Interviewer: What is the target?

Designer: A Bacteroidales protein containing a LuxR-type helix-turn-helix domain. The site spans several helices and a short loop, mixing leucines with charged residues. Every structure and binding effect here is computed, not measured.

Interviewer: The target sequence is: MTAEEFKSTILPAYGAMAATARKILGDDEIAKDAVQDVMRALWEGRERLNAVANGAAYAIRAVRNRCLDIHRQNAGTVMTAVDDVAEAIAVEKNDDLRRLELLSSAIEQLGEPRRTILRLSLSGKSGIEIARAVNMNEGTVRQHLSRSRKELRKLIIQYENI

The starting 93-residue minibinder is: SSRRLERFVARLIEYALELGRAGVEVAFLLGSHEPSRDDFLRALDEARRKLSGEKAELASVIYEEVSKLSENASRDELFDAAEDAVAEYRRRR

Predicted complex (target, then binder):
């Protein structure tokens, strides 16, 4: 990718990259640093990039991946559990990518406390561990999970039938 | 259809091997159907006969836990049994 191609394809994605980083990291200064690091890496490696395959969507994915790495190092956040699973699976299983994207979007539409409870389950925590983390009895956690799973399946089925 | 169930079981086994308990949750969330216990057992039995190595072993452990459930087990009960099976499998290595 030439410098001209970089300026016309990747630089315009800066705003979307910043929005993605702020959403994942929750801190403006940490988000700014993450975006700047990714932009520097993309620029330094631009000779290995292709303007068709490595455009704005590629840059946004790169910053998301960087933010998920930062999140893993910080431990305990539930927001990245679905994205971590999607990253591991999507690299190997492209035919599931659309469903994983729908799942991630549908989880963001859940209300609390269901969104937090489901994210903890997706991070590998058991019902007892979730109950302790959210200060609920395990029966209440099971009810929230059951309803969240049912709602998410409905959304996925509905979207696939369009 | 039986193809969706076979695909569901294949994904369950693969995701559980890669991601453990989190993989079980993902597989169940991506599945769109509500199998009976017996349909699930049939698909698991087919998977353990067709697969080899860790995949066949995990399919067998899941089969054993699911077989303990009531014939009328709910989807959530099937999930719990699969999760317990994966935890047991990882403990044994």
């Amino acid at each position: 990718m030439t410098a001209e191609e970089f300026k016309s394809t990747i630089l315009p994605a800066y705003g979307a990259m910043a929005a993605t980083a702020r959403k994942i990291l929750g801190d403006d200064e940490i988000a700014k640093d993450a975006v700047q690091d990714v932009m520097r890496a993309l620029w330094e490696g631009r000779e290995r990039l292709n303007a068709v395959a490595n455009g704005a969507a590629y840059a946004i994915r790169a910053v998301r991946n960087r933010c998920l790495d930062i999140h893993r190092q910080n431990a305990g956040t539930v927001m990245t559990a679905v994205d971590d699973v999607a990253e591991a699976i999507a690299v190997e299983k492209n035919d599931d990518l659309r469903r994983l994207e729908l799942l991630s979007s549908a989880i963001e539409q859940l209300g609390e406390p269901r969104r937090t409870i489901l994210r903890l389950s997706l991070s590998g925590k058991s019902g007892i561990e979730i109950a302790r983390a959210v200060n609920m009895n395990e029966g209440t956690v099971r009810q929230h999970l059951s309803r969240s799973r049912k709602e998410l399946r409905k959304l996925i089925i509905q979207y696939e039938n369009i | 259809s039986s193809r969706r169930l076979e695909r569901f079981v294949a994904r369950l086994i693969e995701y559980a091997l890669e991601l453990g308990r989190a993989g079980v949750e993902v597989a169940f969330l991506l599945g769109s159907h509500e199998p009976s216990r017996d349909d699930f057992l049939r698909a698991l039995d087919e998977a353990r006969r067709k697969l080899s190595g860790e995949k066949a072993e995990l399919a067998s452990v899941i089969y054993e836990e699911v077989s303990k459930l009531s014939e009328n087990a709910s989807r959530d009960e099937l999930f719990d049994a699969a999760e317990d099976a994966v935890a047991e499998y990882r403990r044994r290595r």

How do I tell their residues apart?

Designer: Those we mention from 88 upward are the target's. Lower numbers, including all mutations, are the binder's. Each design is compared with its parent sequence, the best so far.

Interviewer: With p.Leu30Asn, would the binder hold the target more firmly?

Designer: No, far less firmly, by prediction. Leu30, on helix 2, rests against Arg99, Leu100 and Leu103. With asparagine there is no reliable pose, probably because a polar amide suits this greasy patch poorly.

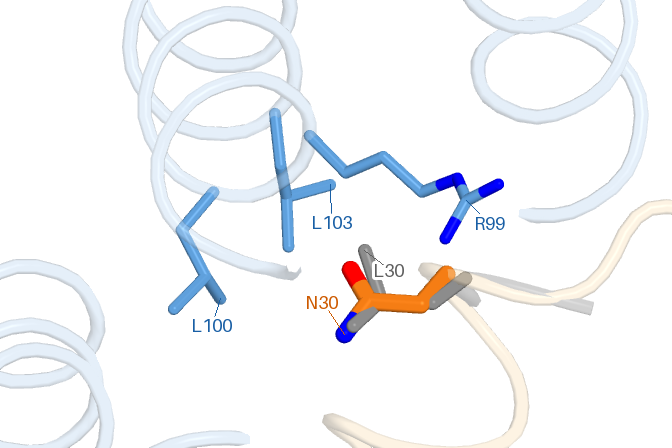
p.Leu30Asn overlaid on the parent pose near Arg99, Leu100 and Leu103, with the old side chain gray, the new orange and target residues blue. Dashes in these pictures mark polar contacts in a single prediction; the text goes by what most predictions agree on, which may be fewer bonds.

Interviewer: What do p.Glu14Val, p.Arg21Val, p.Leu29Phe and p.Glu34Trp do to the interaction?

Designer: They are predicted to loosen it greatly, leaving no convincing arrangement. The mutations remove the salt bridges from Glu14 to Lys93 and Glu34 to Arg153, and Arg21's reach to the target loop. Phenylalanine may also crowd Leu29's place among Leu103, Arg149 and Leu152.

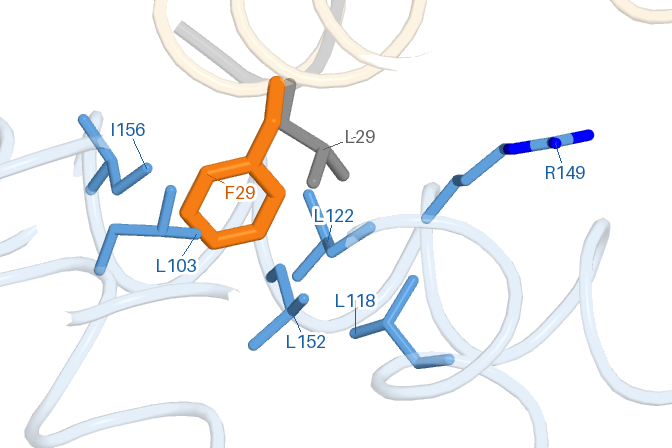
p.Leu29Phe overlaid on the parent pose near Leu103, Arg149 and Leu152.

Interviewer: Would ordering p.Arg7His, p.Tyr15Asn and p.Arg21Met give me a better binder?

Designer: No, expect a much worse one. On helix 1, His7 trades a salt bridge with Asp95 for a hydrogen bond to Glu92, while Asn15 still bonds to Asp96. Met21 leaves Gly124 and Ser126 for Leu122. The binder shifts, and Leu30 loses Leu100.

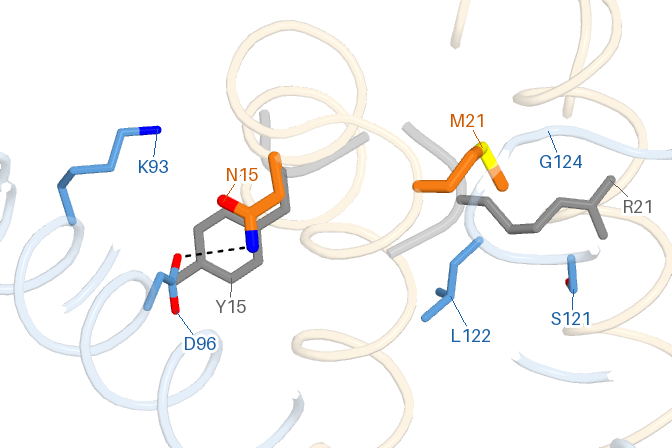
p.Arg21Met and p.Tyr15Asn near Asp96, Leu122 and Gly124, with the parent overlaid on the new pose.

Interviewer: Would p.Glu14Pro, p.Arg21Ser and p.Glu34Tyr make the hold firmer?

Designer: No, the modelled hold is far weaker. Pro14 and Ser21 lose steady contact, and Tyr34 only grazes its former salt-bridge partner, Arg153. The binder moves, breaking Asp80's bridge to Arg142 too. Proline may also disturb helix 1.

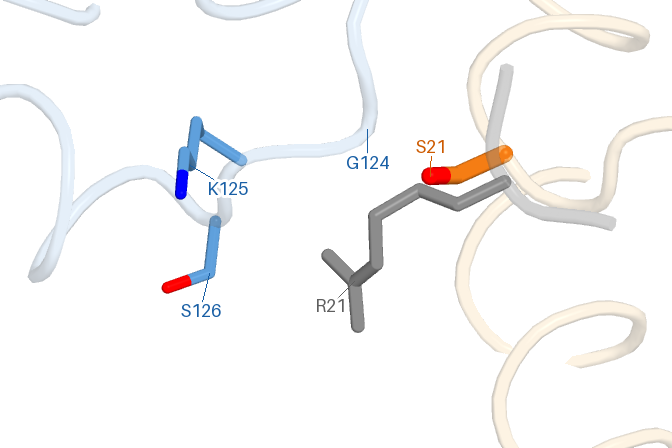
p.Arg21Ser beside Gly124, Lys125 and Ser126.

Interviewer: What does p.Arg75Asp do to the interaction?

Designer: It tightens it in the prediction. Arg75, on helix 5, lies against Arg153, positive beside positive. Aspartate turns that likely repulsion into a salt bridge. Glu25 also gains contact with Leu118, and Phe28's backbone hydrogen-bonds to Arg153. This becomes the parent sequence.

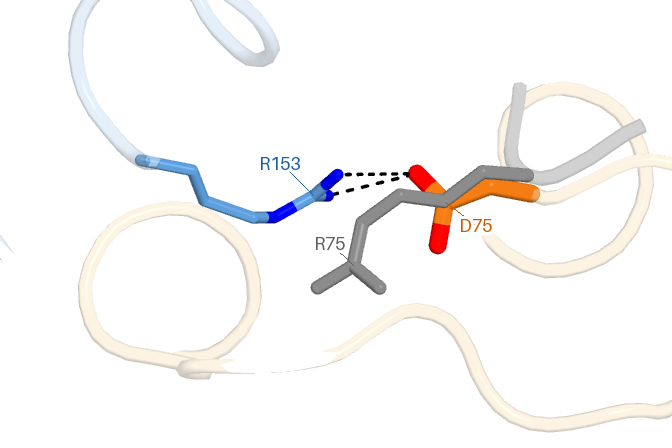
p.Arg75Asp beside Arg153.

Interviewer: Would p.Arg11Trp, p.Arg21Leu, p.Glu34Asp and p.Phe79Met buy me a better binder?

Designer: No, a far worse one is predicted, without a dependable pose. Tryptophan cannot replace Arg11's salt bridge to Asp96. The other mutations shorten side chains that reach Ser126 and Arg153, and remove the ring lying on Arg149. Their separate costs are unknown.

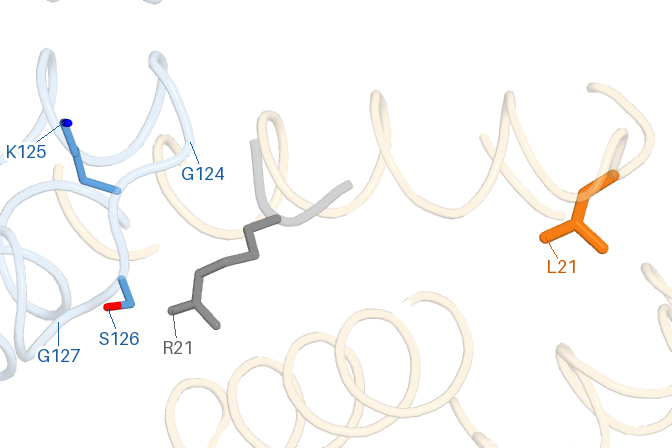
p.Arg21Leu overlaid on the parent pose near Gly124, Lys125 and Ser126.

Interviewer: With p.Tyr15Phe, p.Leu29Ile and p.Glu83Gln, would it hold more firmly?

Designer: Yes, more firmly, as modelled. Phe15 gives up the hydrogen bond to Asp96 but still touches Ile89. Ile29 keeps leucine's partners, Leu103, Arg149 and Leu152, and position 83 has no steady contact either way. Leu30 gains a backbone hydrogen bond to Arg99. These contacts don't clearly explain the gain, but all three mutations carry forward.

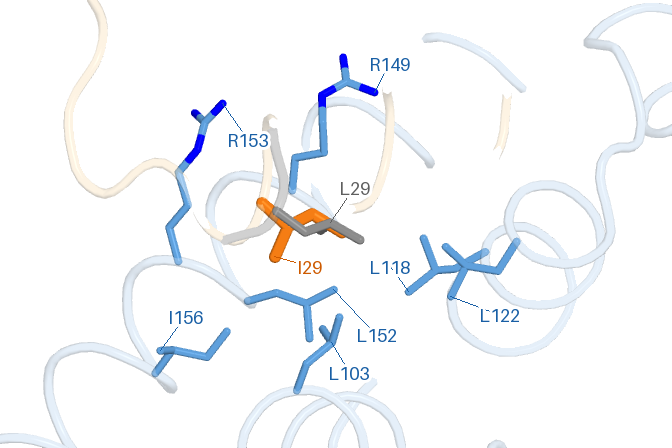
p.Leu29Ile among Leu103, Arg149 and Leu152.

Interviewer: How do p.Phe15Ala, p.Glu25Pro and p.Leu30Phe affect the interaction?

Designer: They loosen it sharply in the prediction. Glu25, on helix 2, hydrogen-bonds to Ser121, bridges to Arg149 and lies along Leu118 and Leu122. Proline keeps only Leu122 and may strain the helix. In the shifted pose, Ala15 loses Ile89, and Phe30 swaps Leu100 for Ile156.

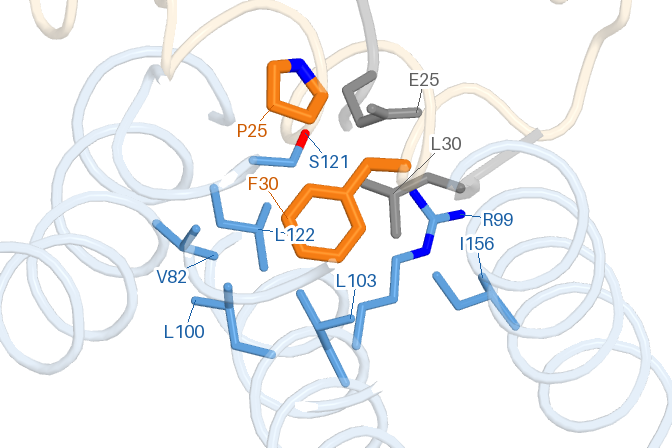
p.Leu30Phe and p.Glu25Pro near Arg99, Leu103, Ser121 and Leu122.

Interviewer: Would ordering p.Glu18Ser get me a better binder?

Designer: No, an equivalent one is expected. Glu18, on helix 1, leans on Ile89, whereas serine just brushes Ala88. That contact seems to matter little, and the parent sequence stays.

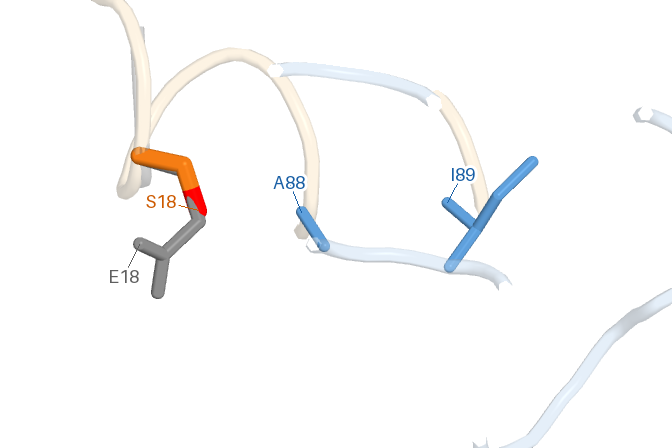
p.Glu18Ser near Ala88 and Ile89.

Interviewer: Would p.Glu18Pro, p.Ala22Gly, p.Leu30Thr and p.Phe79Trp give a firmer hold?

Designer: Yes, a firmer one is predicted. Trp79 keeps phenylalanine's contact with Arg149 and extends to Leu145, while Arg21 gains Gly124. Pro18 loses Ile89, and Gly22 only skims Leu122, where alanine nestled. Thr30 loses Leu100 but keeps Arg99 and Leu103, perhaps helped by a methyl group that asparagine lacks. The larger ring plausibly contributes, though no mutation is isolated. All four enter the parent sequence.

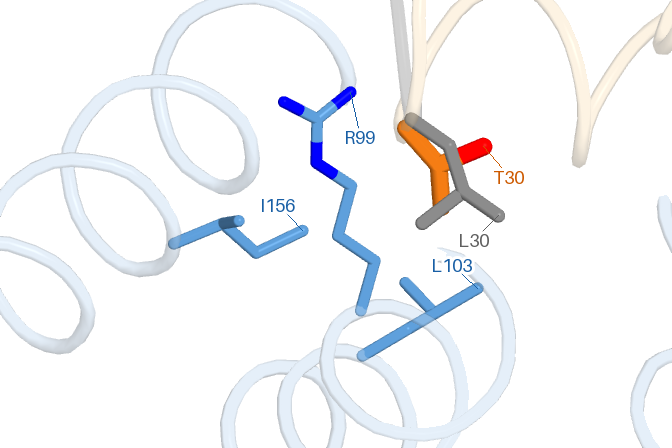
p.Leu30Thr near Arg99 and Leu103, with the parent overlaid on the new pose.

Interviewer: What does p.Ile29Val do to the interaction?

Designer: It loosens it greatly, according to the prediction. Valine, one carbon smaller, still touches Arg149 and Leu152 but no longer reaches Leu103. The binder shifts, Trp79 leaves Leu145, and Arg11 approaches the like-charged Arg99. New backbone bonds to Arg153 don't compensate. Filling this hydrophobic space apparently helps set the whole pose.

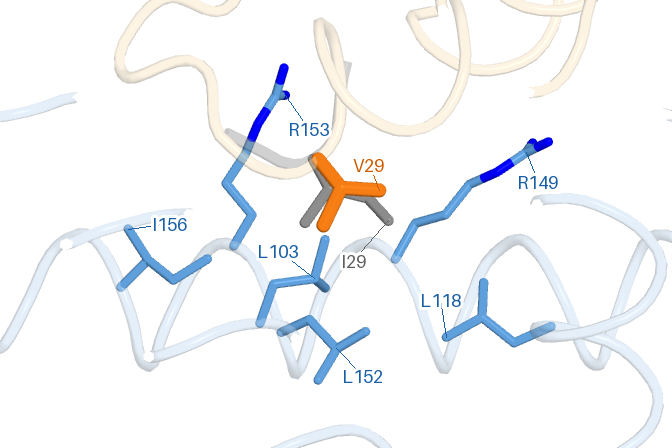
p.Ile29Val among Leu103, Arg149 and Leu152.

Interviewer: Would I get a better binder from p.Phe15Ile, p.Leu19Arg, p.Gly31Asp and p.Asp80Glu?

Designer: No, expect a far worse one. The pose changes, and Glu80 scarcely meets Arg142, with which aspartate forms a salt bridge. Position 31 goes from grazing Arg99 to grazing Arg153. Positions 15 and 19 have no steady target contact before or after, so the contacts explain this only partly.

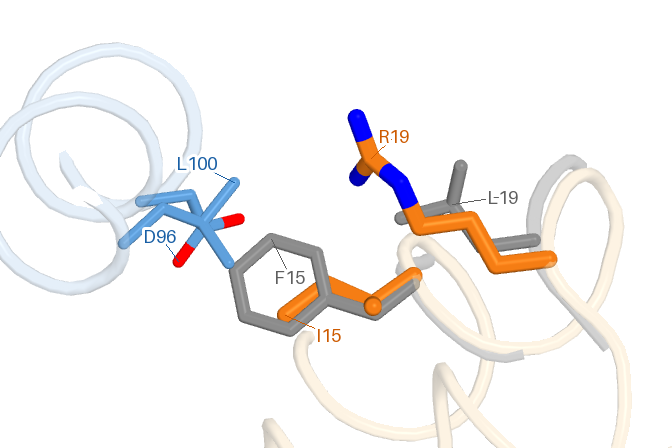
p.Leu19Arg and p.Phe15Ile near Asp96 and Leu100, with the parent overlaid on the new pose.

Interviewer: With p.Gly22Ala, p.Glu25Leu and p.Thr30Arg, would it hold more firmly?

Designer: No, much less firmly in the prediction, with no trustworthy pose. Ala22 merely restores the starting residue. Leucine, however, cannot make Glu25's polar bonds to Ser121 and Arg149, and Arg30 would bring positive charge beside Arg99. Either could be responsible.

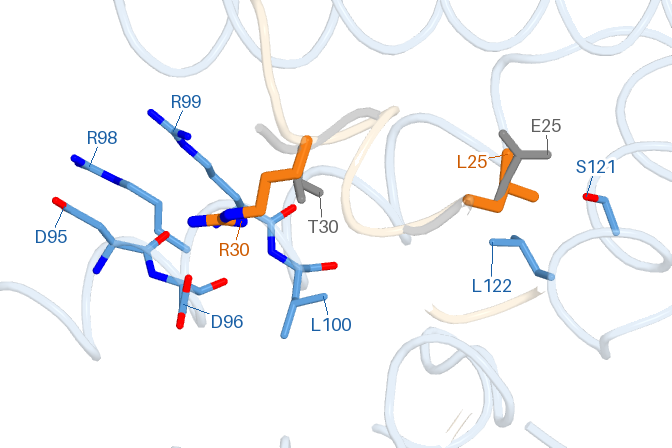
p.Glu25Leu and p.Thr30Arg overlaid on the parent pose near Arg99, Ser121 and Leu122.

Interviewer: What happens to the interaction with p.Arg7Leu, p.Phe15Asn, p.Val26Gln and p.Ile29Arg?

Designer: It is predicted to loosen drastically, and no clear pose emerges. Val26 and Ile29 both cover Leu103, so the replacements would push polar and charged groups into a hydrophobic patch, with Arg29 next to Arg149. Leu7 also cannot bridge to Asp95.

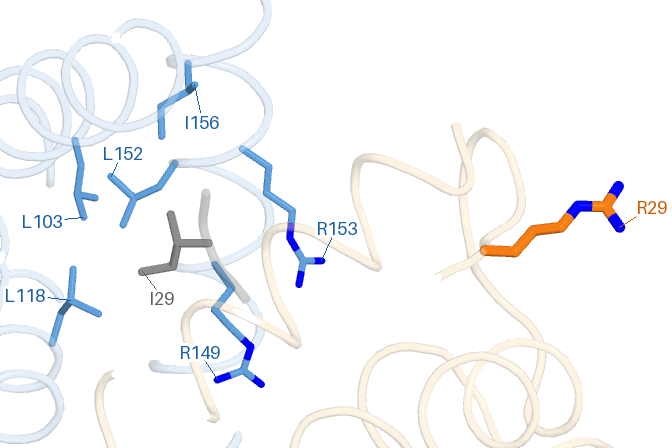
p.Ile29Arg overlaid on the parent pose near Leu103, Arg149 and Leu152.

Interviewer: Would ordering p.Arg7Met, p.Leu19Gly and p.Glu25Thr improve my binder?

Designer: No, it is expected to be much worse. Thr25 retains Ser121 and Leu122 but loses Leu118 and the Arg149 salt bridge. Met7 abandons Asp95 for Ala88 and Glu92, and the binder moves, pulling Arg21 off the target loop. Gly19 makes no steady contact but could destabilize helix 1.

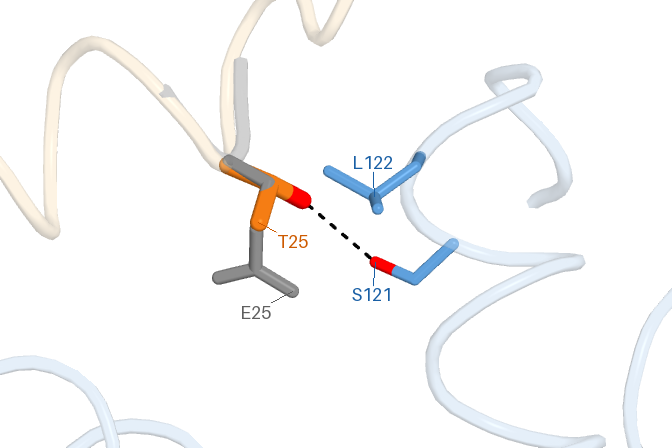
p.Glu25Thr near Ser121 and Leu122, with the parent overlaid on the new pose.

Interviewer: Would p.Arg11Met, p.Glu14Asp and p.Phe15Met hold the target more firmly?

Designer: No, far less firmly, as computed. Met11 hardly reaches Asp96, losing arginine's salt bridge and its hydrogen bond to the Glu92 backbone. Asp14 keeps its charge but loses Lys93, perhaps being too short. Position 15 still lacks steady contact, and the pose slips.

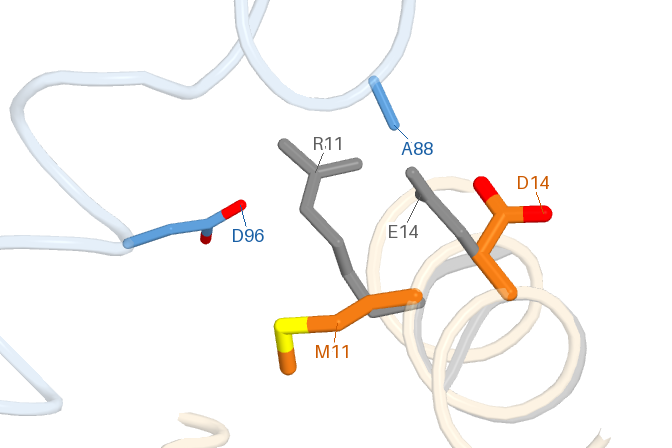
p.Arg11Met and p.Glu14Asp near Ala88 and Asp96, with the parent overlaid on the new pose.

Interviewer: What do p.Arg11Glu, p.Arg21Asn, p.Phe28Ile and p.Asp80Phe do to the interaction?

Designer: The prediction loosens it severely. Glu11 faces Asp96 with a like charge, and Asn21 keeps Gly124 but loses Ser126. Ile28 adds contact with Arg149. Phe80 trades a salt bridge for packing against Arg142, Leu145 and Arg149, while Trp79 loses the latter two as the binder shifts. The new packing apparently cannot offset the losses.

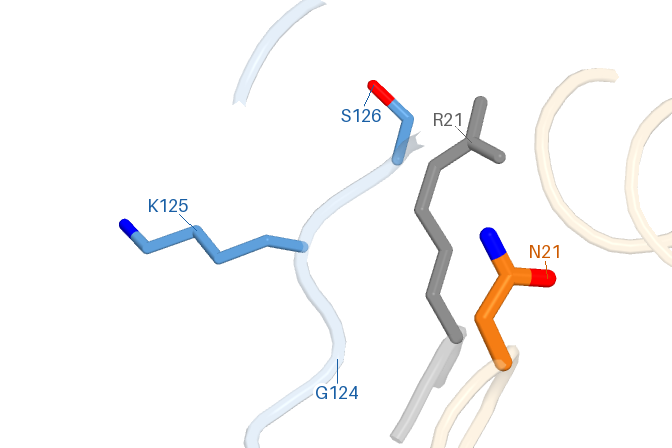
p.Arg21Asn beside Gly124, Lys125 and Ser126.

Interviewer: Would p.Phe15Gln, p.Val26Leu, p.Ile29Val and p.Asp76Lys give me a better binder?

Designer: No, a far worse one by prediction, with no credible pose. Val29 is already costly alone. Asp76 hydrogen-bonds to Ser146 and bridges to Arg149 and Lys150, so lysine there probably adds repulsion. The effects of Gln15 and Leu26 can't be separated out.

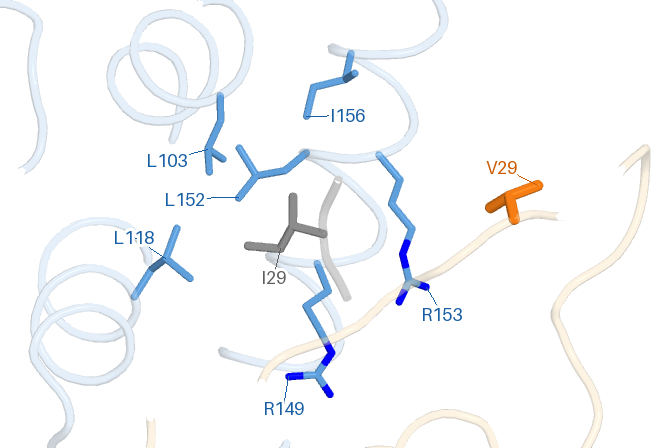
p.Ile29Val overlaid on the parent pose near Leu103, Arg149 and Leu152.

Interviewer: Which design comes out best?

Designer: The one combining p.Tyr15Phe, p.Glu18Pro, p.Ala22Gly, p.Leu29Ile, p.Leu30Thr, p.Arg75Asp, p.Phe79Trp and p.Glu83Gln. It is predicted to bind far better than the start, with a confidently modelled interface.

Its sequence is: SSRRLERFVARLIEFALPLGRGGVEVAFITGSHEPSRDDFLRALDEARRKLSGEKAELASVIYEEVSKLSENASDDELWDAAQDAVAEYRRRR

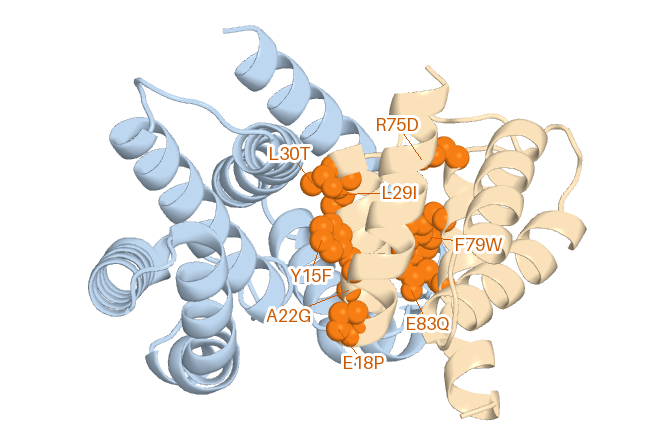
The final complex, with the target pale blue, the binder pale orange and side chains that differ from the start as orange spheres.

Interviewer: So what does this target want from a binder?

Designer: The predictions favor a well-fitted hydrophobic center flanked by complementary charges. On helix 2, Val26, Ile29 and Thr30 cover Leu103. Position 29 needs the reach of leucine or isoleucine, while position 30 accepts leucine or, in combination, threonine. Trp79 lays a large ring over Leu145 and Arg149.

The target's basic face favors acids: Glu25 for Arg149, Glu34 and Asp75 for Arg153, Asp76 for Arg149 and Lys150, and Asp80 for Arg142. On helix 1, Arg7 and Arg11 meet Asp95 and Asp96, and Glu14 meets Lys93. Arg21 on helix 2 supplies a long side chain for the target loop. Most of these residues change only in groups, so their individual importance is less certain.

The clearest things to avoid are valine at 29, asparagine at 30 and a positive charge at 75, facing Arg153. The grouped mutations also argue against stripping or reversing the paired charges, or assuming that aspartate and glutamate are interchangeable.